The target is the energy transducer TonB from Hymenobacter.

Target sequence: MPVYKDGGGEGLMRFIAANTRYPAGHHESGKVFISFVITETGKVTAVYLQRGLGKPFDEEAVRVVKLLGDFTPYVERGIPSKISYTVPVFFPPKRK

Starting minibinder: ESLAQSAKKFMAQAYAKADEKETKKQSKKFVEKNPNASVDELIREVEKVVRNMIYPSKKEKKEGLRVLKIAKKELRKLKNQ

Modelled complex:
């Protein structure tokens, strides 16, 4: 299975939380679900909204997921292959 | 839209609220959008979405698995009616 190179799933969620900005003048809270594809070479592409909270949150979530660095490639039966993932982006961001 | 994409939308909506009522509501919509899919095909795609969901914690993963369990039960019920 693909692994986010900067600390796996925990590192990925830390990156998203650290880079997510809460839109000024809003009070909504919840999760925005963003899907993306990991290419045969481990690149993040095809970032799109699965489920949103509304335009400023949705745009911010897409922006942050597009900033993600590389994963290790998904290898199926010895062949590098594309795979799709979905990640929740929290508003407000869950920082420690 | 493909069964796989429909399953992704279904699970994102169900997991966003993570309650039984919303999960059952979304299960009905998922079946309605995919009338020709067998129950086994529906469940296989939903399980795939959960495998490919990134969870921020063990707690969130347990919640996702609970939503999956409810979804599977409801899908079997709806296809057996």
């Amino acid at each position: 299975m693909p692994v986010y190179k900067d600390g796996g799933g925990e590192g990925l969620m830390r990156f998203i939380a650290a880079n997510t900005r809460y839109p000024a003048g809003h009070h909504e809270s919840g999760k925005v679900f963003i899907s993306f594809v990991i290419t045969e070479t481990g690149k993040v592409t095809a970032v799109y909204l699965q489920r949103g909270l509304g335009k400023p949150f949705d745009e911010e979530a897409v922006r942050v997921v597009k900033l993600l660095g590389d994963f290790t490639p998904y290898v199926e039966r010895g062949i590098p292959s594309k795979i799709s993932y979905t990640v929740p982006v929290f508003f407000p961001p869950k920082r420690k | 839209e493909s069964l796989a994409q429909s399953a992704k939308k279904f699970m994102a909506q169900a997991y966003a609220k993570a309650d039984e009522k919303e999960t059952k509501k979304q299960s009905k919509k998922f079946v309605e959008k995919n009338p020709n899919a067998s129950v086994d095909e529906l469940i296989r795609e939903v399980e795939k979405v959960v495998r490919n969901m990134i969870y921020p914690s063990k707690k969130e993963k347990k919640e996702g698995l609970r939503v999956l369990k409810i979804a599977k039960k409801e899908l079997r019920k709806l296809k057996n009616q």

All structures and binding effects described here come from computation; none was measured in a laboratory.

The first trial makes the binder swaps Y15->L and I54->T, and predicted binding is greatly reduced. In the starting design, Y15 on the first helix lies against target F33. I54, in a loop, nestles among target L12, M13, F36, Y85 and V87 while its backbone hydrogen-bonds with that of target T86. The variant cannot be placed reliably on the target. Threonine is smaller and more polar than isoleucine, so it probably suits this hydrophobic pocket poorly.

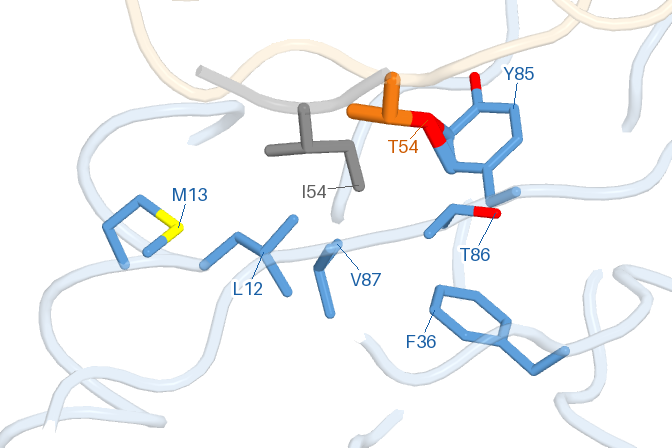
Binder I54->T among target L12, M13, F36, Y85 and V87, with the old side chain gray, the new one orange and target residues blue. Here and below, any dashes link polar atoms that lie close in one sampled model; the discussion ignores those that don't recur across predictions.

With M53->N and P56->F, the binder is far less likely to bind, by the model. These loop positions flank I54: M53 rests on target F33 and T86, and P56 on target M13 and F90. No dependable bound arrangement emerges. Asparagine offers less nonpolar surface and phenylalanine adds bulk, and either could be responsible.

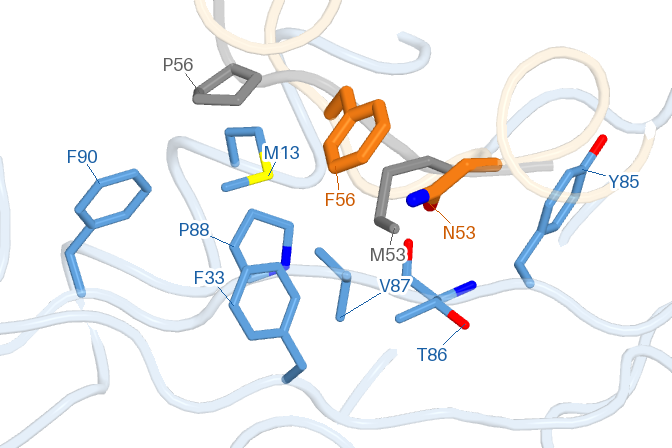
Binder M53->N and P56->F, overlaid on the earlier pose near target M13, F33, T86 and F90.

Next come A12->N and P56->L, which give a much poorer predicted binder. A12, on the first helix, originally touches target F33, and a polar amide may be a poor partner for that ring. Leucine could also change how the loop meets target M13 and F90. The modelled complex is too uncertain to tell.

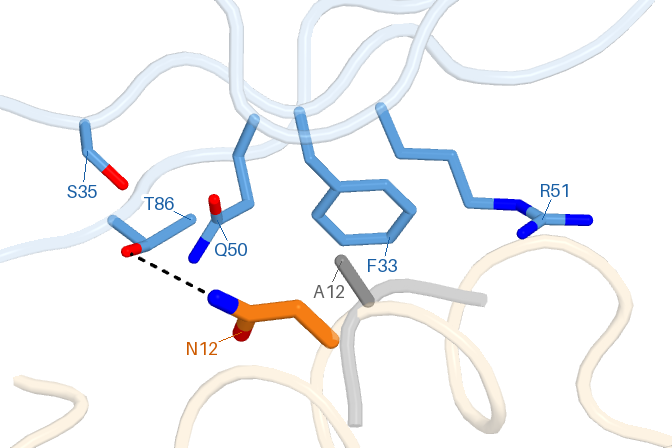
Binder A12->N near target F33, Q50, R51 and T86.

Predicted binding is much weaker with I54->E and E60->W, and again the binder finds no convincing position. Glutamate would bring a charge into the hydrophobic pocket, where shedding its water is costly. Tryptophan removes the negative charge with which E60, on the fourth helix, forms salt bridges to target K31 and K94.

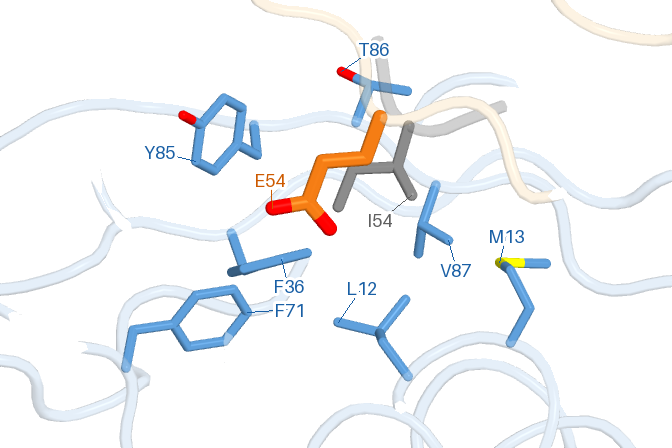
Binder I54->E, overlaid on the earlier pose among target L12, M13, F36, Y85 and V87.

The pair K9->P and I54->A scores far below the starting design in the model, with no trustworthy complex. K9 hydrogen-bonds to target Q50 through a backbone contact, and proline tends to disrupt a helix like the one it sits in. Alanine, meanwhile, would leave much of the I54 pocket empty.

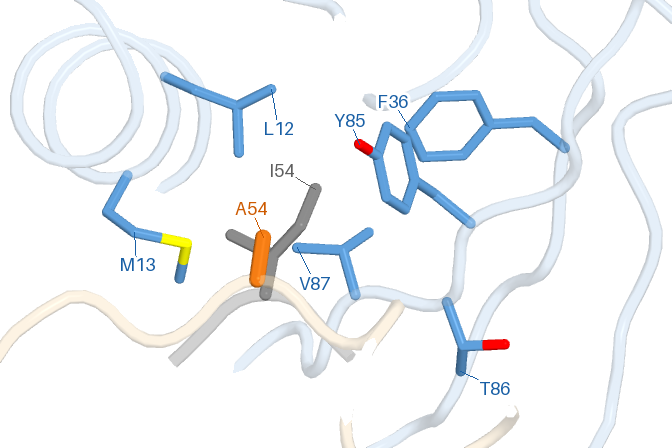
Binder I54->A, overlaid on the earlier pose near target L12, M13, F36 and V87.

Swapping K9->H and P56->W sharply reduces predicted binding. The new contacts cannot be read, because the binder's placement is uncertain. Phenylalanine, leucine and tryptophan at binder position 56 have now all accompanied a large loss, suggesting that the spot beside target M13 and F90 handles bulky hydrophobic groups badly. Each came with another swap, however.

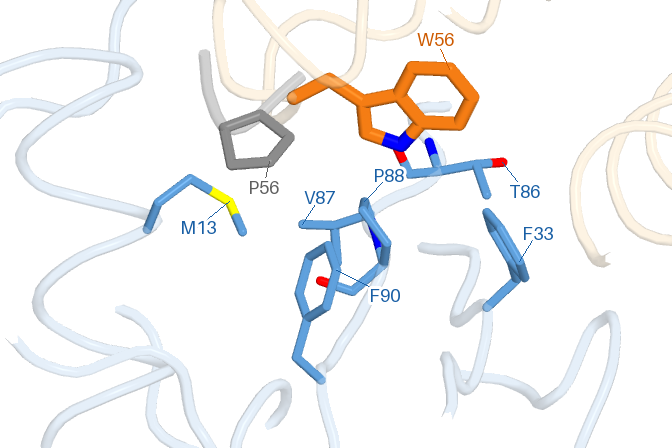
Binder P56->W, overlaid on the earlier pose near target M13, P88 and F90.

With A12->I and P56->Q, predicted binding is improved, and both swaps are carried forward. Where alanine reached only target F33, I12 also contacts Q50, R51 and T86. Q56 keeps the packing against target M13 and F90 and adds a hydrogen bond to the backbone of target P88, so proline is not essential. Binder Q13 gains a hydrogen bond to target R51, while binder Q5 and K9 lose theirs to target Y48 and Q50. Fuller packing and the slender, polar glutamine may both contribute.

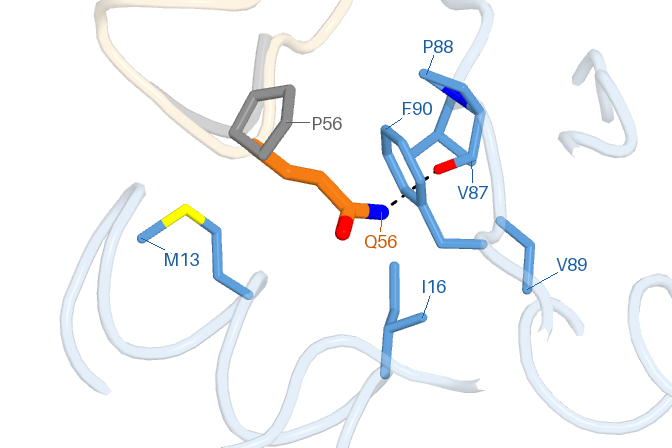
Binder P56->Q beside target M13, P88 and F90.

Adding A16->E and K17->E on the first helix makes predicted binding stronger, and this becomes the best design so far. E16 retains alanine's contacts with target F33 and R51 and forms a salt bridge to target K31. K17 had put a positive charge near target R51, whereas E17 makes no lasting contact. Both changes plausibly suit this positively charged patch, even though binder I12 slips away from target T86 and binder Q56 from target M13.

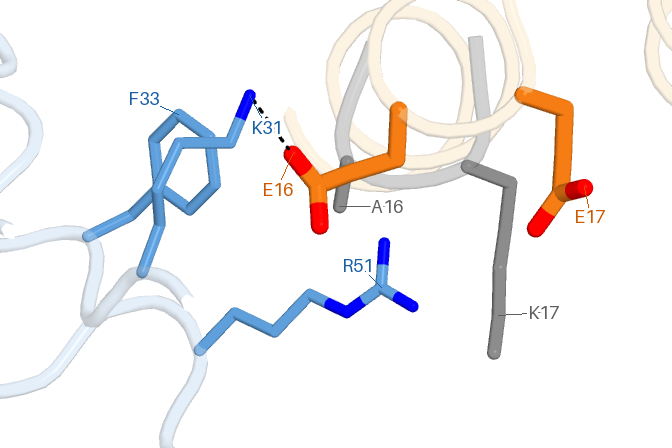
Binder A16->E and K17->E with target K31, F33 and R51.

The trial of Q13->E and E16->Y yields a poorer predicted binder than the best design so far. E13 turns a hydrogen bond with target R51 into a salt bridge. Y16 lies against target K31, F33 and R51, but cannot keep the salt bridge to K31. This hints that a negative charge is more useful at binder position 16 than at 13.

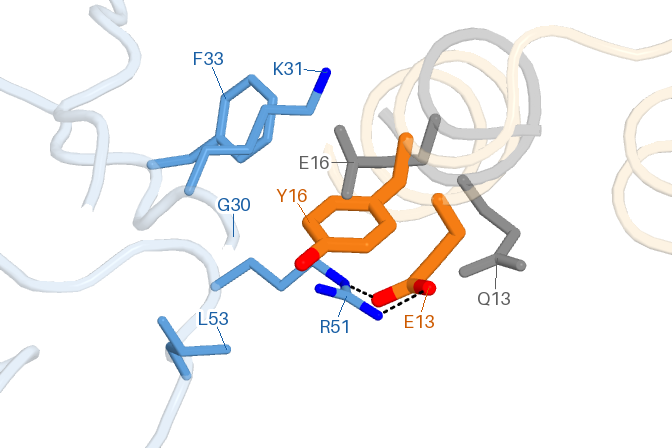
Binder Q13->E and E16->Y near target K31, F33 and R51.

Predicted binding is reduced by K9->L and Q13->R. Lysine and leucine alike only graze target Q50. R13, however, replaces a hydrogen bond to target R51 with a close approach of like charges, and binder E16 switches its salt bridge from target K31 to R51. Repulsion is a likely cause.

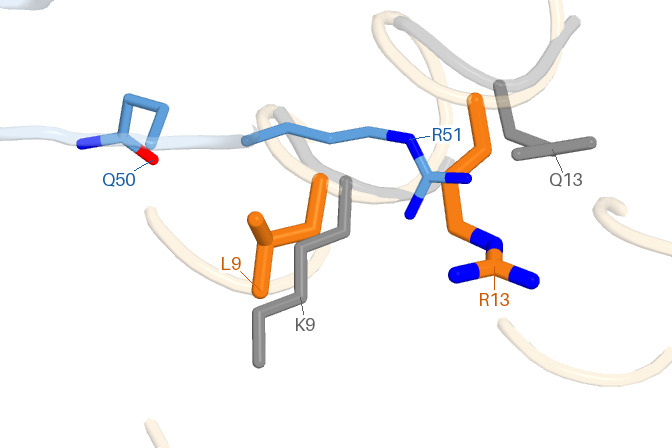
Binder K9->L and Q13->R beside target Q50 and R51.

Q5->K together with I54->F leaves the binder much less likely to bind, by the model. Q5 only brushed target Y48 and Q50, and K5 has no persistent partner. F54 preserves the backbone pairing with target T86 and stays in the pocket, but trades contact with target M13 for F71. Binder E16 again shifts from target K31 to R51. The pocket may need isoleucine's shape as well as its hydrophobicity.

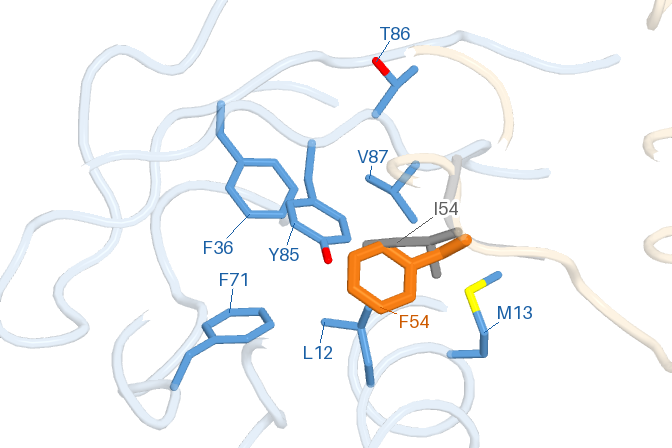
Binder I54->F among target L12, M13, F36, F71, Y85 and V87.

After E16->M and I54->K, predicted binding is far weaker and no credible complex forms. Methionine cannot maintain the salt bridge with target K31, and lysine would carry a charge into the nonpolar pocket. With the earlier glutamate trial, this suggests that the pocket welcomes neither sign of charge.

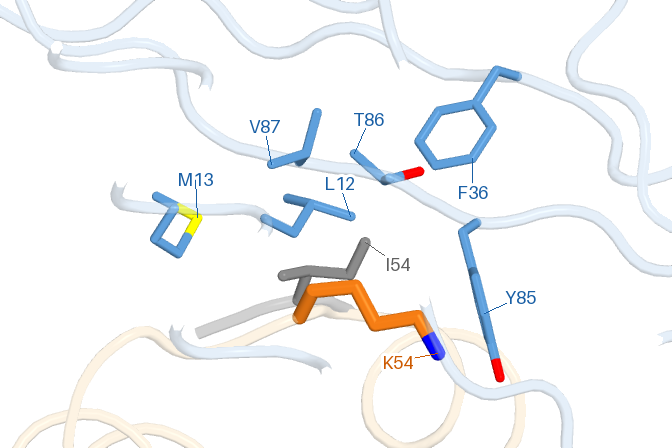
Binder I54->K, overlaid on the earlier pose among target L12, M13, F36, Y85 and V87.

The model scores K9->Q with Y55->M far below the best design so far. Q9 skims target Q50 much as lysine did, and the loop residue at 55 goes from a faint contact with target M13 to no stable one. Binder Y15 also leaves target F33. These modest changes do not readily explain so large a drop.

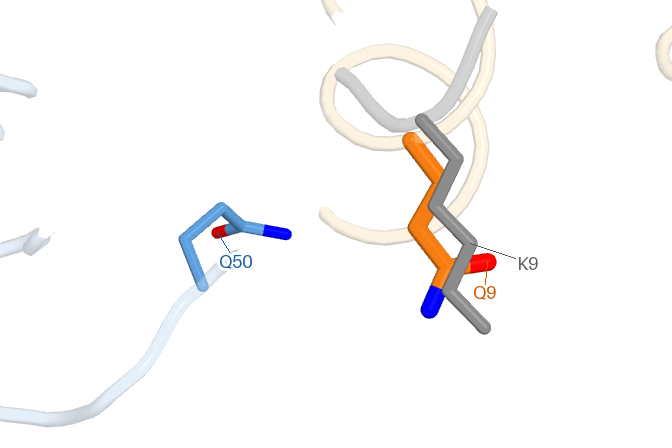
Binder K9->Q next to target Q50.

With K8->N and Y15->I, predicted binding is essentially unchanged, and the swaps are not kept. N8 still leans on target Q50 but lacks the hydrogen bond that K8 makes to target Y48. I15 gives up tyrosine's contact with target F33. Both interactions appear dispensable in this design, unless the swaps offset each other.

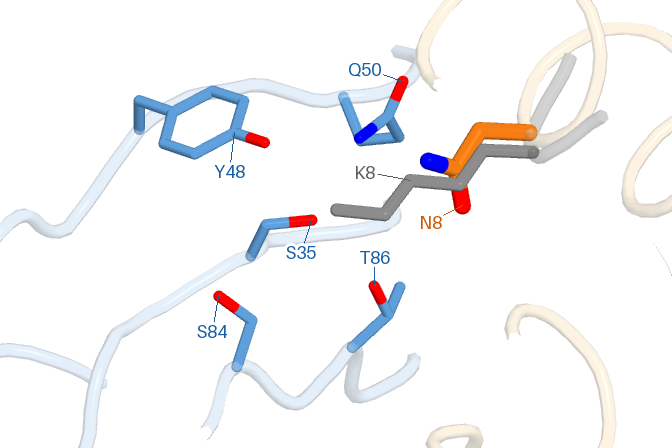
Binder K8->N near target Y48, Q50 and S84.

Introducing I12->Y and Y55->W greatly reduces predicted binding. Y12 keeps target F33 and Q50 and hydrogen-bonds to target T86, but loses R51, while W55 finds no steady partner. Binder K8 loses target Y48 and Q50, and binder E16 loses its salt bridge to target K31. The larger ring at 12 may displace the helix. Alternatively, since both replacements of Y55 accompany large losses, that tyrosine may support the binder's own loop.

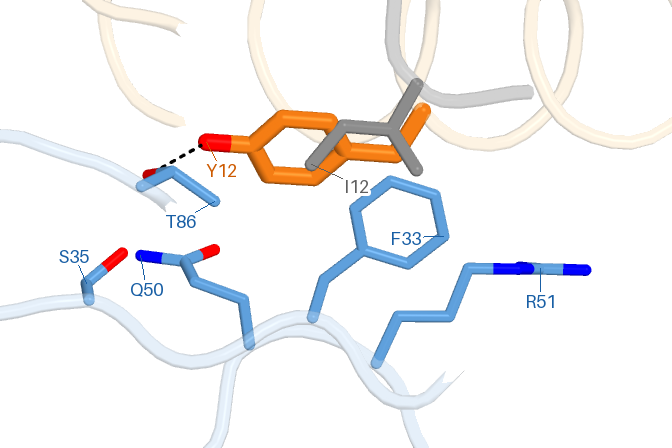
Binder I12->Y among target F33, Q50, R51 and T86.

K8->T and Q56->M produce a poorer predicted binder. Like asparagine, T8 keeps target Q50 and drops the hydrogen bond to target Y48. Q56 by now packs only against target F90, and M56 adds target M13. Because losing the Y48 bond seemed tolerable earlier, methionine may be the costlier swap, though threonine is also less comfortable in a helix.

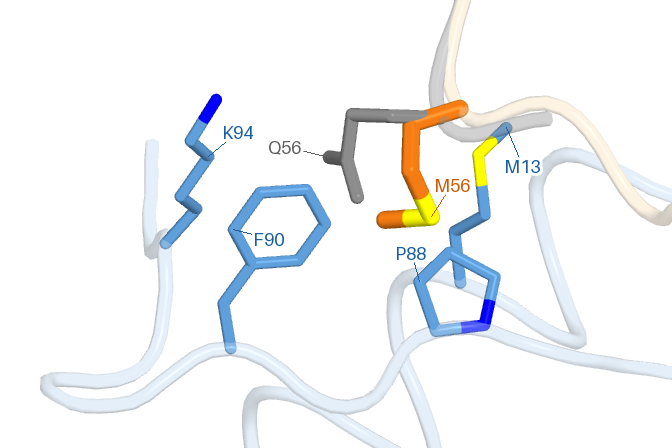
Binder Q56->M beside target M13, P88, F90 and K94.

The swaps Q5->E and E60->D improve predicted binding, and both join the best design so far. Q5 had only a glancing contact with target Y48 and Q50, whereas E5 packs against Y48 and hydrogen-bonds to it. Carboxylates are good acceptors for a tyrosine hydroxyl. E60 has already lost its original salt bridges, and D60 has no steady target contact either. The visible gain is at position 5, but the swaps are not tested separately.

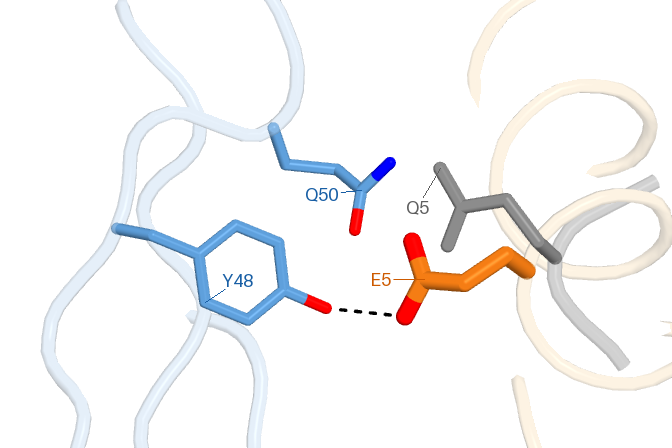
Binder Q5->E with target Y48 and Q50.

With Y15->W and M53->A, the binder is far less likely to bind, by the model, and has no reliable placement. Both original residues rest on target F33, and M53 also covers target T86. Alanine would strip away most of that cover, as the earlier asparagine may have done, while tryptophan could crowd the helix.

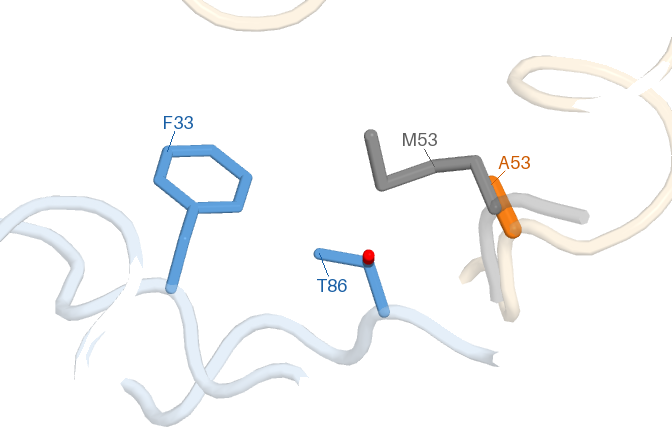
Binder M53->A near target F33 and T86.

The best design overall carries Q5->E, A12->I, A16->E, K17->E, P56->Q and E60->D. Its predicted binding is much stronger than the starting design's, and its interface is modelled with confidence.

Final sequence: ESLAESAKKFMIQAYEEADEKETKKQSKKFVEKNPNASVDELIREVEKVVRNMIYQSKKDKKEGLRVLKIAKKELRKLKNQ

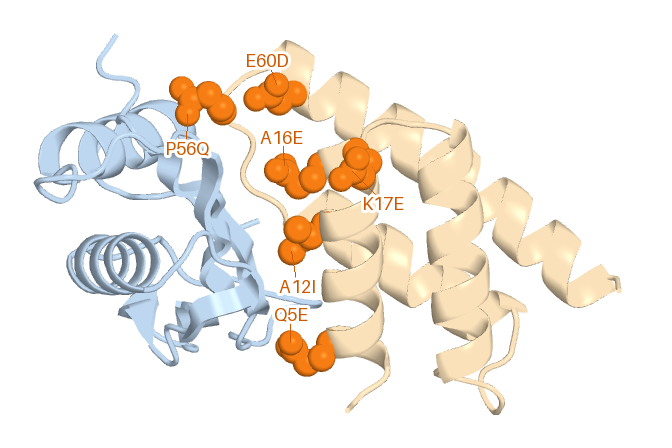
The final complex, with the target pale blue, the binder pale orange and side chains that differ from the start as orange spheres.

The predictions favor a binder that pairs its backbone with target T86, through binder N52 and I54, and fills the pocket of target L12, M13, F36, Y85 and V87 with isoleucine. Smaller, polar, charged and aromatic replacements at 54 all accompany large predicted losses, although always alongside a second swap. Around it, the model favors keeping methionine at binder 53 over target F33 and T86, tyrosine at 55, and glutamine at 56 beside target F90, where larger hydrophobic residues fare poorly.

On the binder's first helix, the predictions favor a medium-sized hydrophobic side chain at 12 against target F33, glutamate at 16 for target K31, and glutamine at 13 for target R51. An acceptor such as glutamate at 5 suits target Y48, while binder positions 8 and 15 show some tolerance. Positive charge near target R51, at binder 13 or 17, is best avoided, as are a small polar residue or a large ring at 12.